The target is a MoaD/ThiS family protein from candidate division MSBL1.

Target sequence: MEKIEFKLSQPLKMKYGREKVNVQIPDGGKLRRGLEELGREIGETFVVKGKIDGPWKNHINLVVNGEPVHRSEINNYVLKDGDTVHILIPFGGG

Starting minibinder: MSEEEERERREERRLIREIRAGEREFSRLESSGEFIDPDFLRNLKRIVRKAIKLVVKFDSSERDLVFLWELFFRVRKKLRELQ

Modelled complex:
């Protein structure tokens, strides 16, 4: 199992009262799986049928350990134990 | 704060200023239809990536991080169109 830390941007932090959320995923797990586990942990939908979806669709910006990752890459980006994922939601964007 | 951290924070601020100037020039070129030098875009992409790492390291600004993220992929898309 790999331990992944999510850092939630202001809209999510305000809604759920948590800035950092730790989840576990299988070894070799992808970013998609990390987002699914995060959603289960905080009671939110980020992924539907393998794609970014839910109330934050089209607004989620992802950064993994300082590397920008496009939303379309969640099924291809392999996470490693100890990775930090920033979830960013633009204010006022929609 | 250590001397190294002070240098890095100054570098972060300088990069953000340079990047915002670069974004304005990129926007001007796009709207005018002028030729966009791929080397200009490659350099802009490089410094945006560097700035993202510093903003993340210092947890300095979510707003800047959103701006940098969006600019990074906007530049990458244009570079791919030029190739």
């Amino acid at each position: 199992m790999e331990k992944i830390e999510f850092k939630l941007s202001q809209p999510l932090k305000m809604k759920y009262g948590r800035e950092k959320v730790n989840v576990q995923i299988p070894d070799g797990g992808k970013l998609r799986r990390g987002l699914e586990e995060l959603g289960r942990e905080i009671g939110e939908t980020f992924v539907v049928k393998g794609k970014i979806d839910g109330p934050w669709k089209n607004h989620i910006n992802l950064v993994v350990n300082g590397e920008p990752v496009h939303r379309s890459e969640i099924n291809n980006y392999v996470l490693k134990d100890g990775d930090t994922v920033h979830i960013l939601i633009p204010f006022g964007g929609g | 704060m250590s001397e190294e951290e002070e240098r890095e924070r100054r570098e972060e601020r300088r990069l953000i200023r340079e990047i915002r100037a670069g974004e304005r020039e990129f926007s001007r070129l796009e709207s005018s239809g002028e030729f966009i030098d791929p080397d200009f875009l490659r350099n802009l992409k490089r410094i945006v990536r560097k700035a993202i790492k510093l903003v993340v390291k210092f947890d300095s600004s979510e707003r800047d991080l959103v701006f940098l993220w969006e600019l990074f992929f906007r530049v990458r898309k244009k570079l791919r169109e030029l190739q």

Every structure and binding outcome here is computed, and none is measured in an experiment.

What happens on changing the binder's tryptophan 69 to valine, when the tryptophan touches target Asn61, Pro68 and His70 and hydrogen-bonds to the target backbone? Predicted binding is stronger, and this design becomes the incumbent, the base for further edits until another beats it. The valine rests against target Asn61 and Leu88, suggesting that a compact side chain fits more easily.

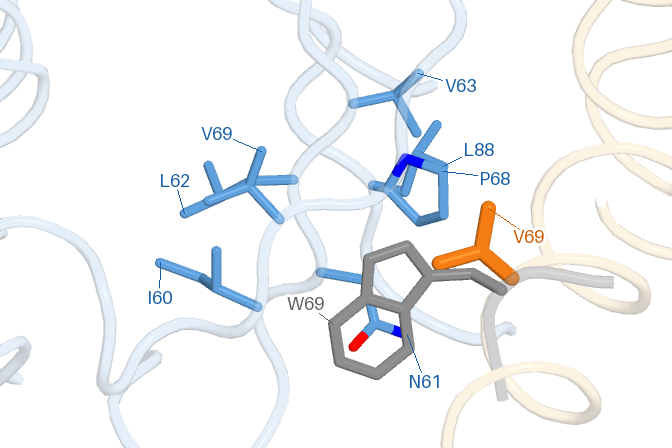
Tryptophan 69 to valine, with the old side chain gray, the new one orange, and target residues including Asn61 and Leu88 blue. Only one of the repeated predictions is pictured each time, with dashes for its possible hydrogen bonds; the text counts only contacts that most of the models share.

Does shrinking phenylalanine 73 to threonine help, where the ring covers target Pro68, Val69 and His70? The result is a poorer predicted binder. Threonine only grazes target Asn61, and binder Arg76 loses its salt bridge to target Glu73. The ring probably supplies needed hydrophobic contact.

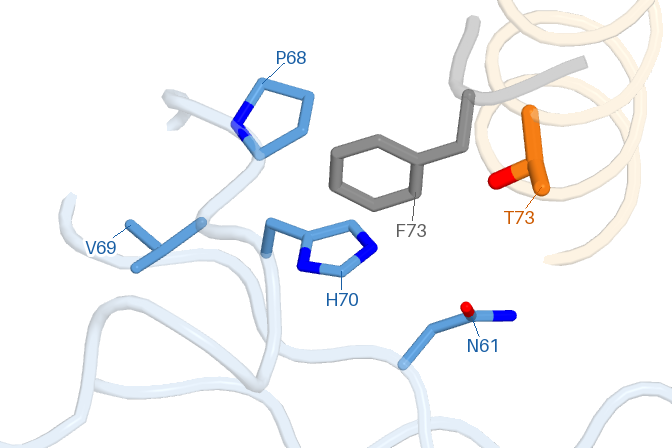
Phenylalanine 73 to threonine, beside target Asn61, Pro68, Val69 and His70.

What about isoleucine 52 to leucine, glutamate 70 to tyrosine, phenylalanine 72 to tryptophan and arginine 76 to tyrosine? In order, the originals meet target Gly66 and Pro68, Pro90, Pro68, and Glu73. Predicted binding is far weaker. The proline contacts survive, but the contact with target Gly66 and the Glu73 salt bridge disappear; either loss, or the added bulk, could be responsible.

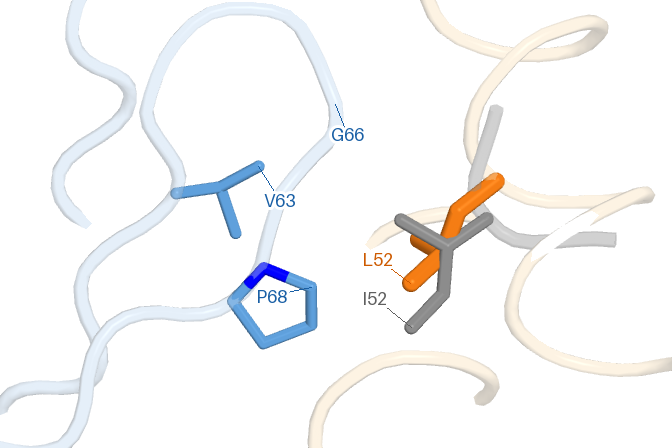
Isoleucine 52 to leucine, beside target Val63, Gly66 and Pro68.

Does arginine 80 to glutamate matter, reversing a charge that has no lasting target contact? The edit is predicted to be harmless, though it is not kept. Glutamate finds no steady partner either, which likely explains the indifference.

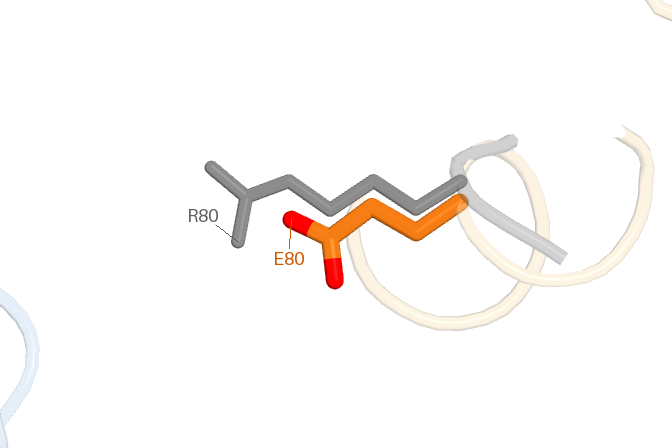
Arginine 80 to glutamate, with no target residue near enough to draw.

Binder Arg49, Asp59 and Arg76 form salt bridges with target Glu67, Lys7 and Glu73. What follows from arginine 49 to lysine, aspartate 59 to serine and arginine 76 to glutamine, plus phenylalanine 73 to leucine at the target's Pro68 loop? The set is expected to reduce affinity greatly. Of those bridges only the first remains, and leucine leaves the loop, so several losses may add up.

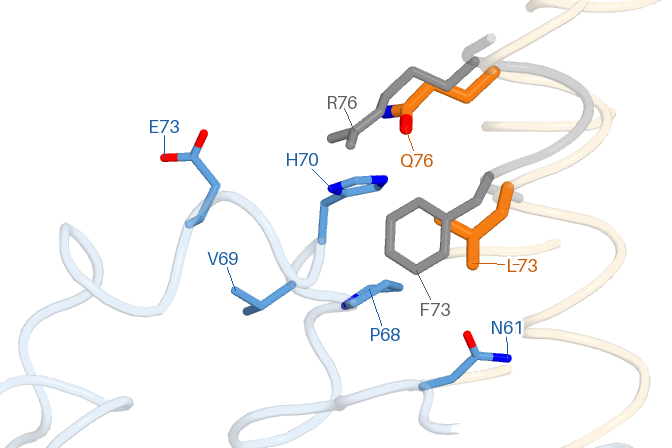
Phenylalanine 73 to leucine and arginine 76 to glutamine, near target Pro68, His70 and Glu73.

How do arginine 49 to serine, valine 69 to isoleucine, glutamate 70 to serine and phenylalanine 73 to isoleucine fare? The originals contact target Glu67, Asn61 and Leu88, Pro90, and the Pro68 loop, respectively. This is a much poorer predicted binder. Binder Ile69 adds target Val63 and binder Ser70 hydrogen-bonds to the target's Pro90 backbone, apparently too little to offset lost loop packing and lost bridges to target Glu67 and Glu73.

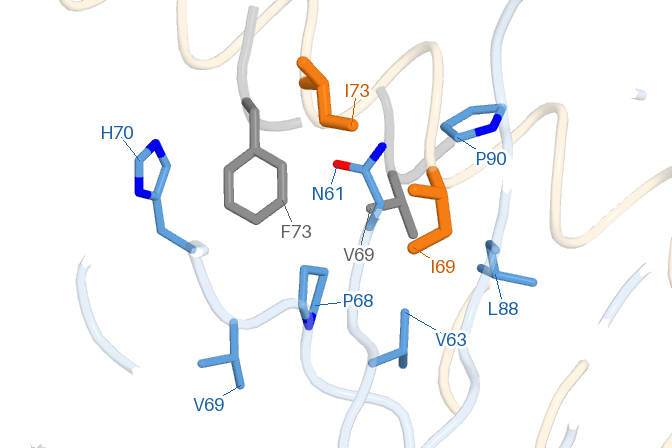
Valine 69 to isoleucine and phenylalanine 73 to isoleucine, near target Asn61, Val63 and Pro68.

Binder Glu62 touches target Ser9 and hydrogen-bonds to the Gln10 backbone, while binder Val66 lies against target Leu88 and Pro90. What if glutamate 62 to isoleucine and valine 66 to phenylalanine join glutamate 70 to lysine and arginine 76 to serine, facing target Pro90 and Glu73? Predicted binding is much weaker. Phenylalanine adds target Ile89, but the other three positions largely disengage, which probably outweighs that gain.

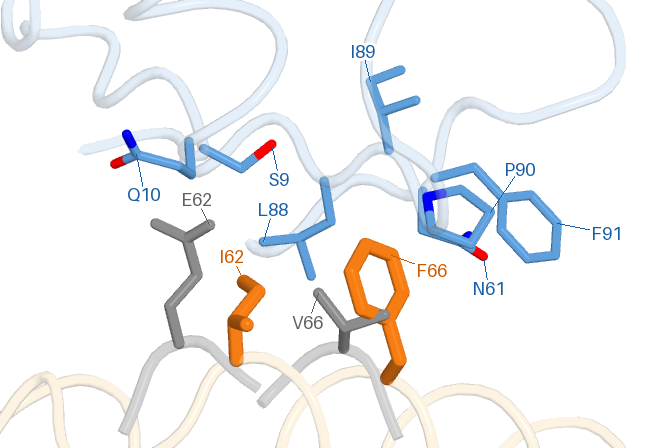
Valine 66 to phenylalanine and glutamate 62 to isoleucine, near target Ser9, Gln10, Ile89 and Pro90.

What comes of arginine 49 to alanine, glutamate 62 to isoleucine, glutamate 70 to aspartate and phenylalanine 73 to leucine, replacing the partners of target Glu67, Gln10, Pro90 and the Pro68 loop? The combination is predicted to be very harmful. The binder cannot be placed reliably, so no new contacts are available to explain why.

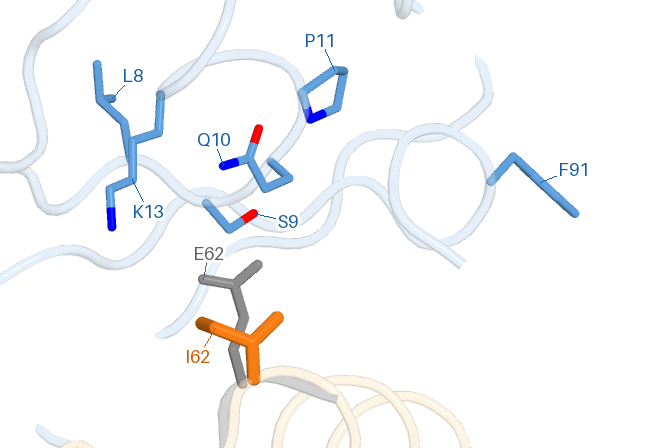
Glutamate 62 to isoleucine, near target Ser9, Gln10 and Lys13.

And valine 56 to proline, where the binder's second helix meets target Gly66 and His86? Predicted binding is weaker. Only the histidine contact remains, and proline, lacking a backbone hydrogen to donate, may distort the helix.

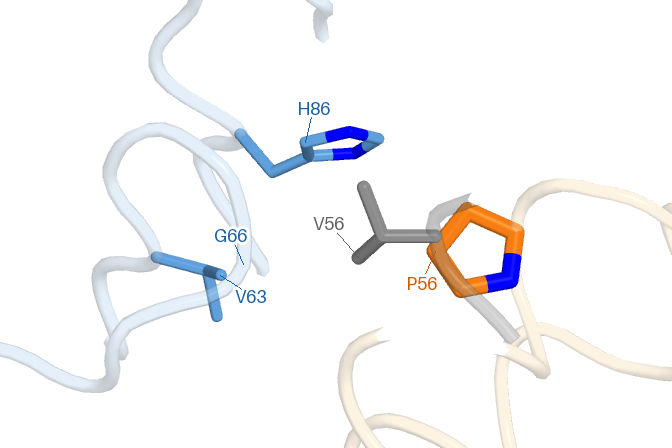
Valine 56 to proline, beside target Val63, Gly66 and His86.

What does phenylalanine 72 to tyrosine do, adding a hydroxyl to a ring that sits on target Pro68? Predicted binding is about the same, and the incumbent stays. Tyrosine sits on the same proline, so the hydroxyl seems to matter little.

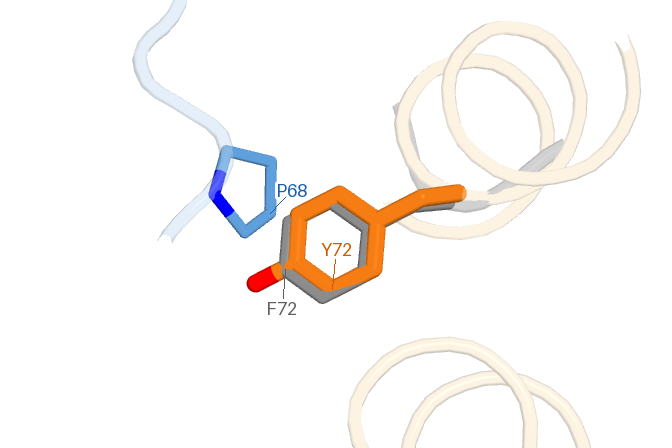
Phenylalanine 72 to tyrosine, beside target Pro68.

What should we expect from aspartate 59 to histidine, glutamate 62 to glutamine, glutamate 70 to threonine and phenylalanine 72 to methionine, whose original partners include target Lys7, Gln10, Pro90 and Pro68? This trial yields a far poorer predicted binder. Those contacts fade, glutamine bonds to the target's Ile89 backbone, and binder Arg76 switches to target Glu67, hinting that the binder has shifted.

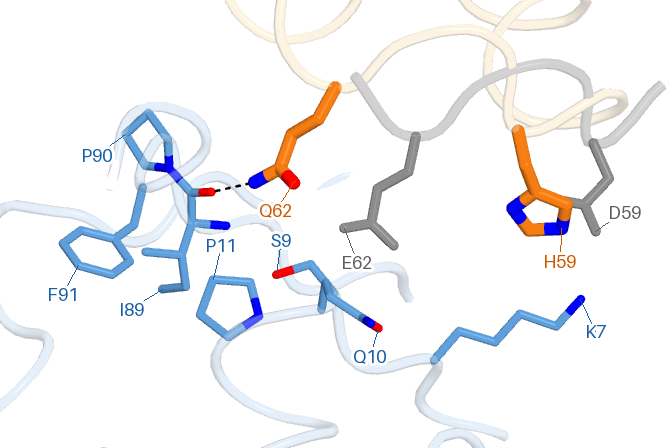
Glutamate 62 to glutamine and aspartate 59 to histidine, near target Lys7, Gln10 and Ile89.

Binder Leu65 nestles against target His86 and Leu88. How does leucine 65 to methionine do alongside glutamate 62 to proline, valine 66 to isoleucine and phenylalanine 73 to isoleucine, at target Gln10, Pro90 and the Pro68 loop? Together they are expected to reduce affinity sharply. No dependable arrangement of the complex emerges, leaving the cause open.

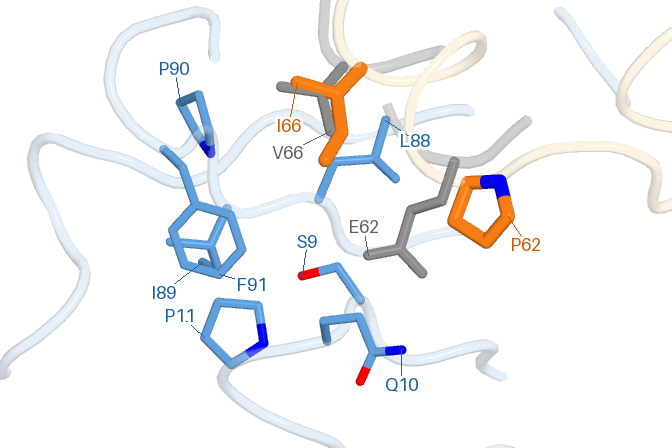
Valine 66 to isoleucine and glutamate 62 to proline, near target Gln10, Leu88 and Pro90.

Would lysine 53 to histidine change things, given that the lysine only brushes target Gly66 and Glu67? Predicted binding is essentially unchanged, and the edit is dropped. Histidine packs against target Gly66 and hydrogen-bonds to its backbone, but binder Glu62 loses packing with target Gln10, perhaps an even trade.

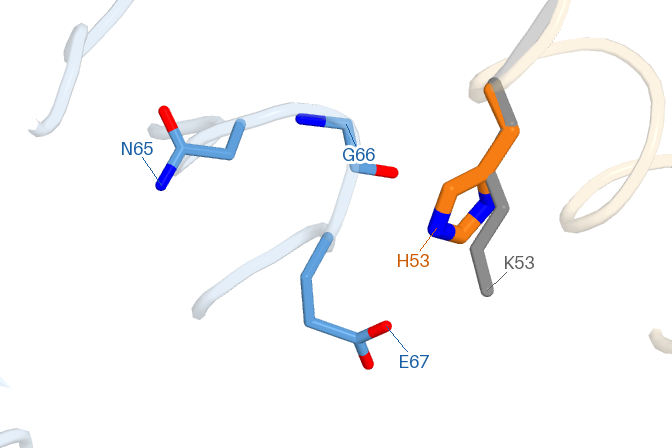
Lysine 53 to histidine, beside target Asn65, Gly66 and Glu67.

What of aspartate 59 to glutamine, at the salt bridge with target Lys7? The edit is predicted to be harmless, and the incumbent stands. Glutamine hydrogen-bonds to the same lysine, so a neutral polar partner appears sufficient.

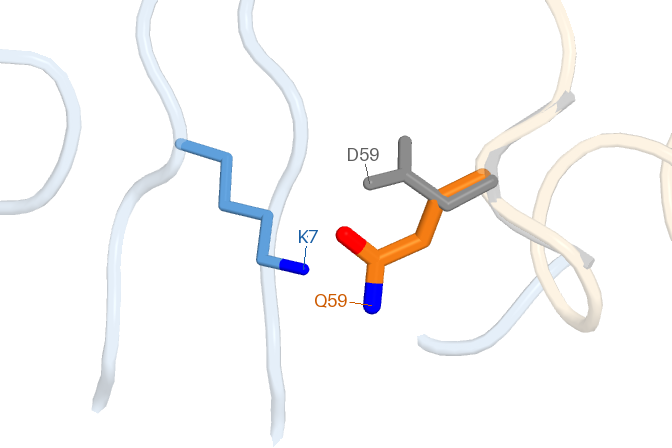
Aspartate 59 to glutamine, beside target Lys7.

Can phenylalanine 73 to asparagine offer a polar alternative to the ring on target Pro68, Val69 and His70? Predicted binding is weaker. Asparagine hydrogen-bonds to target Asn61, but the loop packing and the bridge to target Glu73 vanish, as with threonine. That hydrogen bond seems a poor substitute for a broad ring.

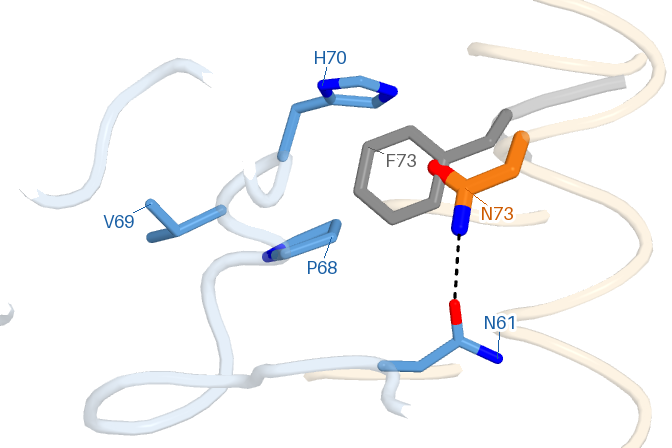
Phenylalanine 73 to asparagine, beside target Asn61, Pro68, Val69 and His70.

Where do glutamate 62 to isoleucine, valine 69 to arginine, glutamate 70 to lysine and arginine 76 to lysine lead, replacing partners of target Gln10, Leu88, Pro90 and Glu73? They give a much poorer predicted binder. Its placement is too uncertain to read contacts from, though crowding by arginine at position 69 is one possibility.

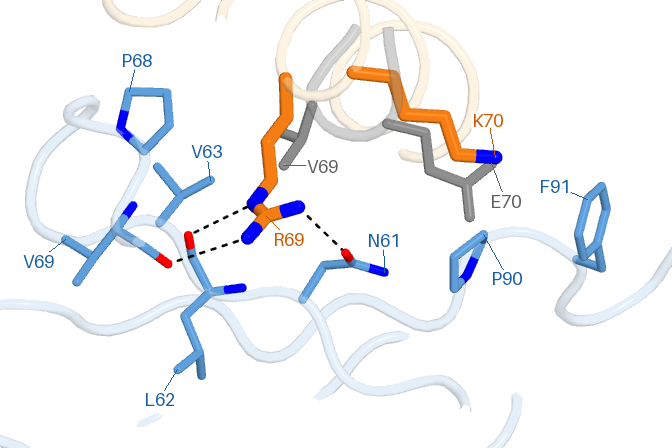
Valine 69 to arginine and glutamate 70 to lysine, near target Asn61, Val63 and Pro90.

What happens with isoleucine 52 to valine, valine 69 to alanine, glutamate 70 to aspartate and phenylalanine 72 to tyrosine? In order, the originals touch target Gly66 and Pro68, Asn61 and Leu88, Pro90, and Pro68. Predicted binding is stronger, and all four edits enter the incumbent. Binder Val52 meets target Val63 and Gly66, the alanine only skims the surface, and the aspartate and tyrosine keep their proline contacts. Binder Arg76 gains packing against target His70. Smaller side chains may let the helices settle better, but no single edit can take the credit.

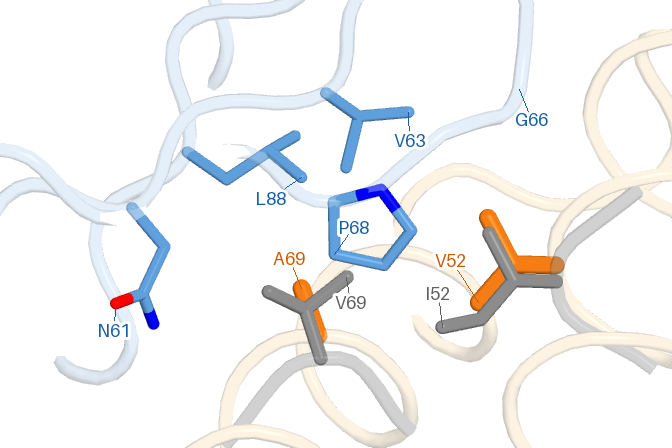
Isoleucine 52 to valine and valine 69 to alanine, near target Asn61, Val63, Gly66 and Leu88.

This incumbent, carrying Val52, Ala69, Asp70 and Tyr72, is the best design overall. It is a far better predicted binder than the start, with a confidently modelled interface.

Final sequence: MSEEEERERREERRLIREIRAGEREFSRLESSGEFIDPDFLRNLKRIVRKAVKLVVKFDSSERDLVFLADLYFRVRKKLRELQ

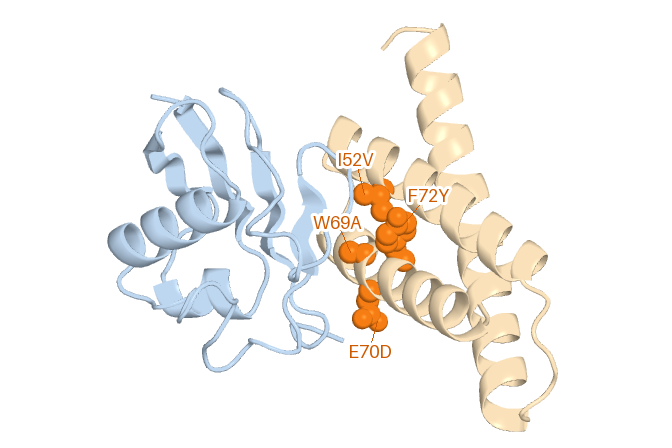
The final complex, with the target pale blue, the binder pale orange and side chains that differ from the start as orange spheres.

So what does this target want? The predictions favor phenylalanine at binder position 73, spread over target Asn61, Pro68, Val69 and His70, with phenylalanine or tyrosine at 72 and a small nonpolar residue at 69. Binder Val52, Val56, Leu65 and Val66 complete the packing across target Val63, Gly66, His86, Leu88 and Pro90.

Around that core, the favored designs keep binder Arg49 for target Glu67, binder Glu62 for target Ser9, Gln10 and Lys13, an acidic residue at binder position 70 and arginine at 76, although these positions change only in groups. Binder position 59 can offer target Lys7 either aspartate or glutamine. The predictions argue against tryptophan at 69, proline at 56, small polar residues at 73, and giving up several polar contacts at once.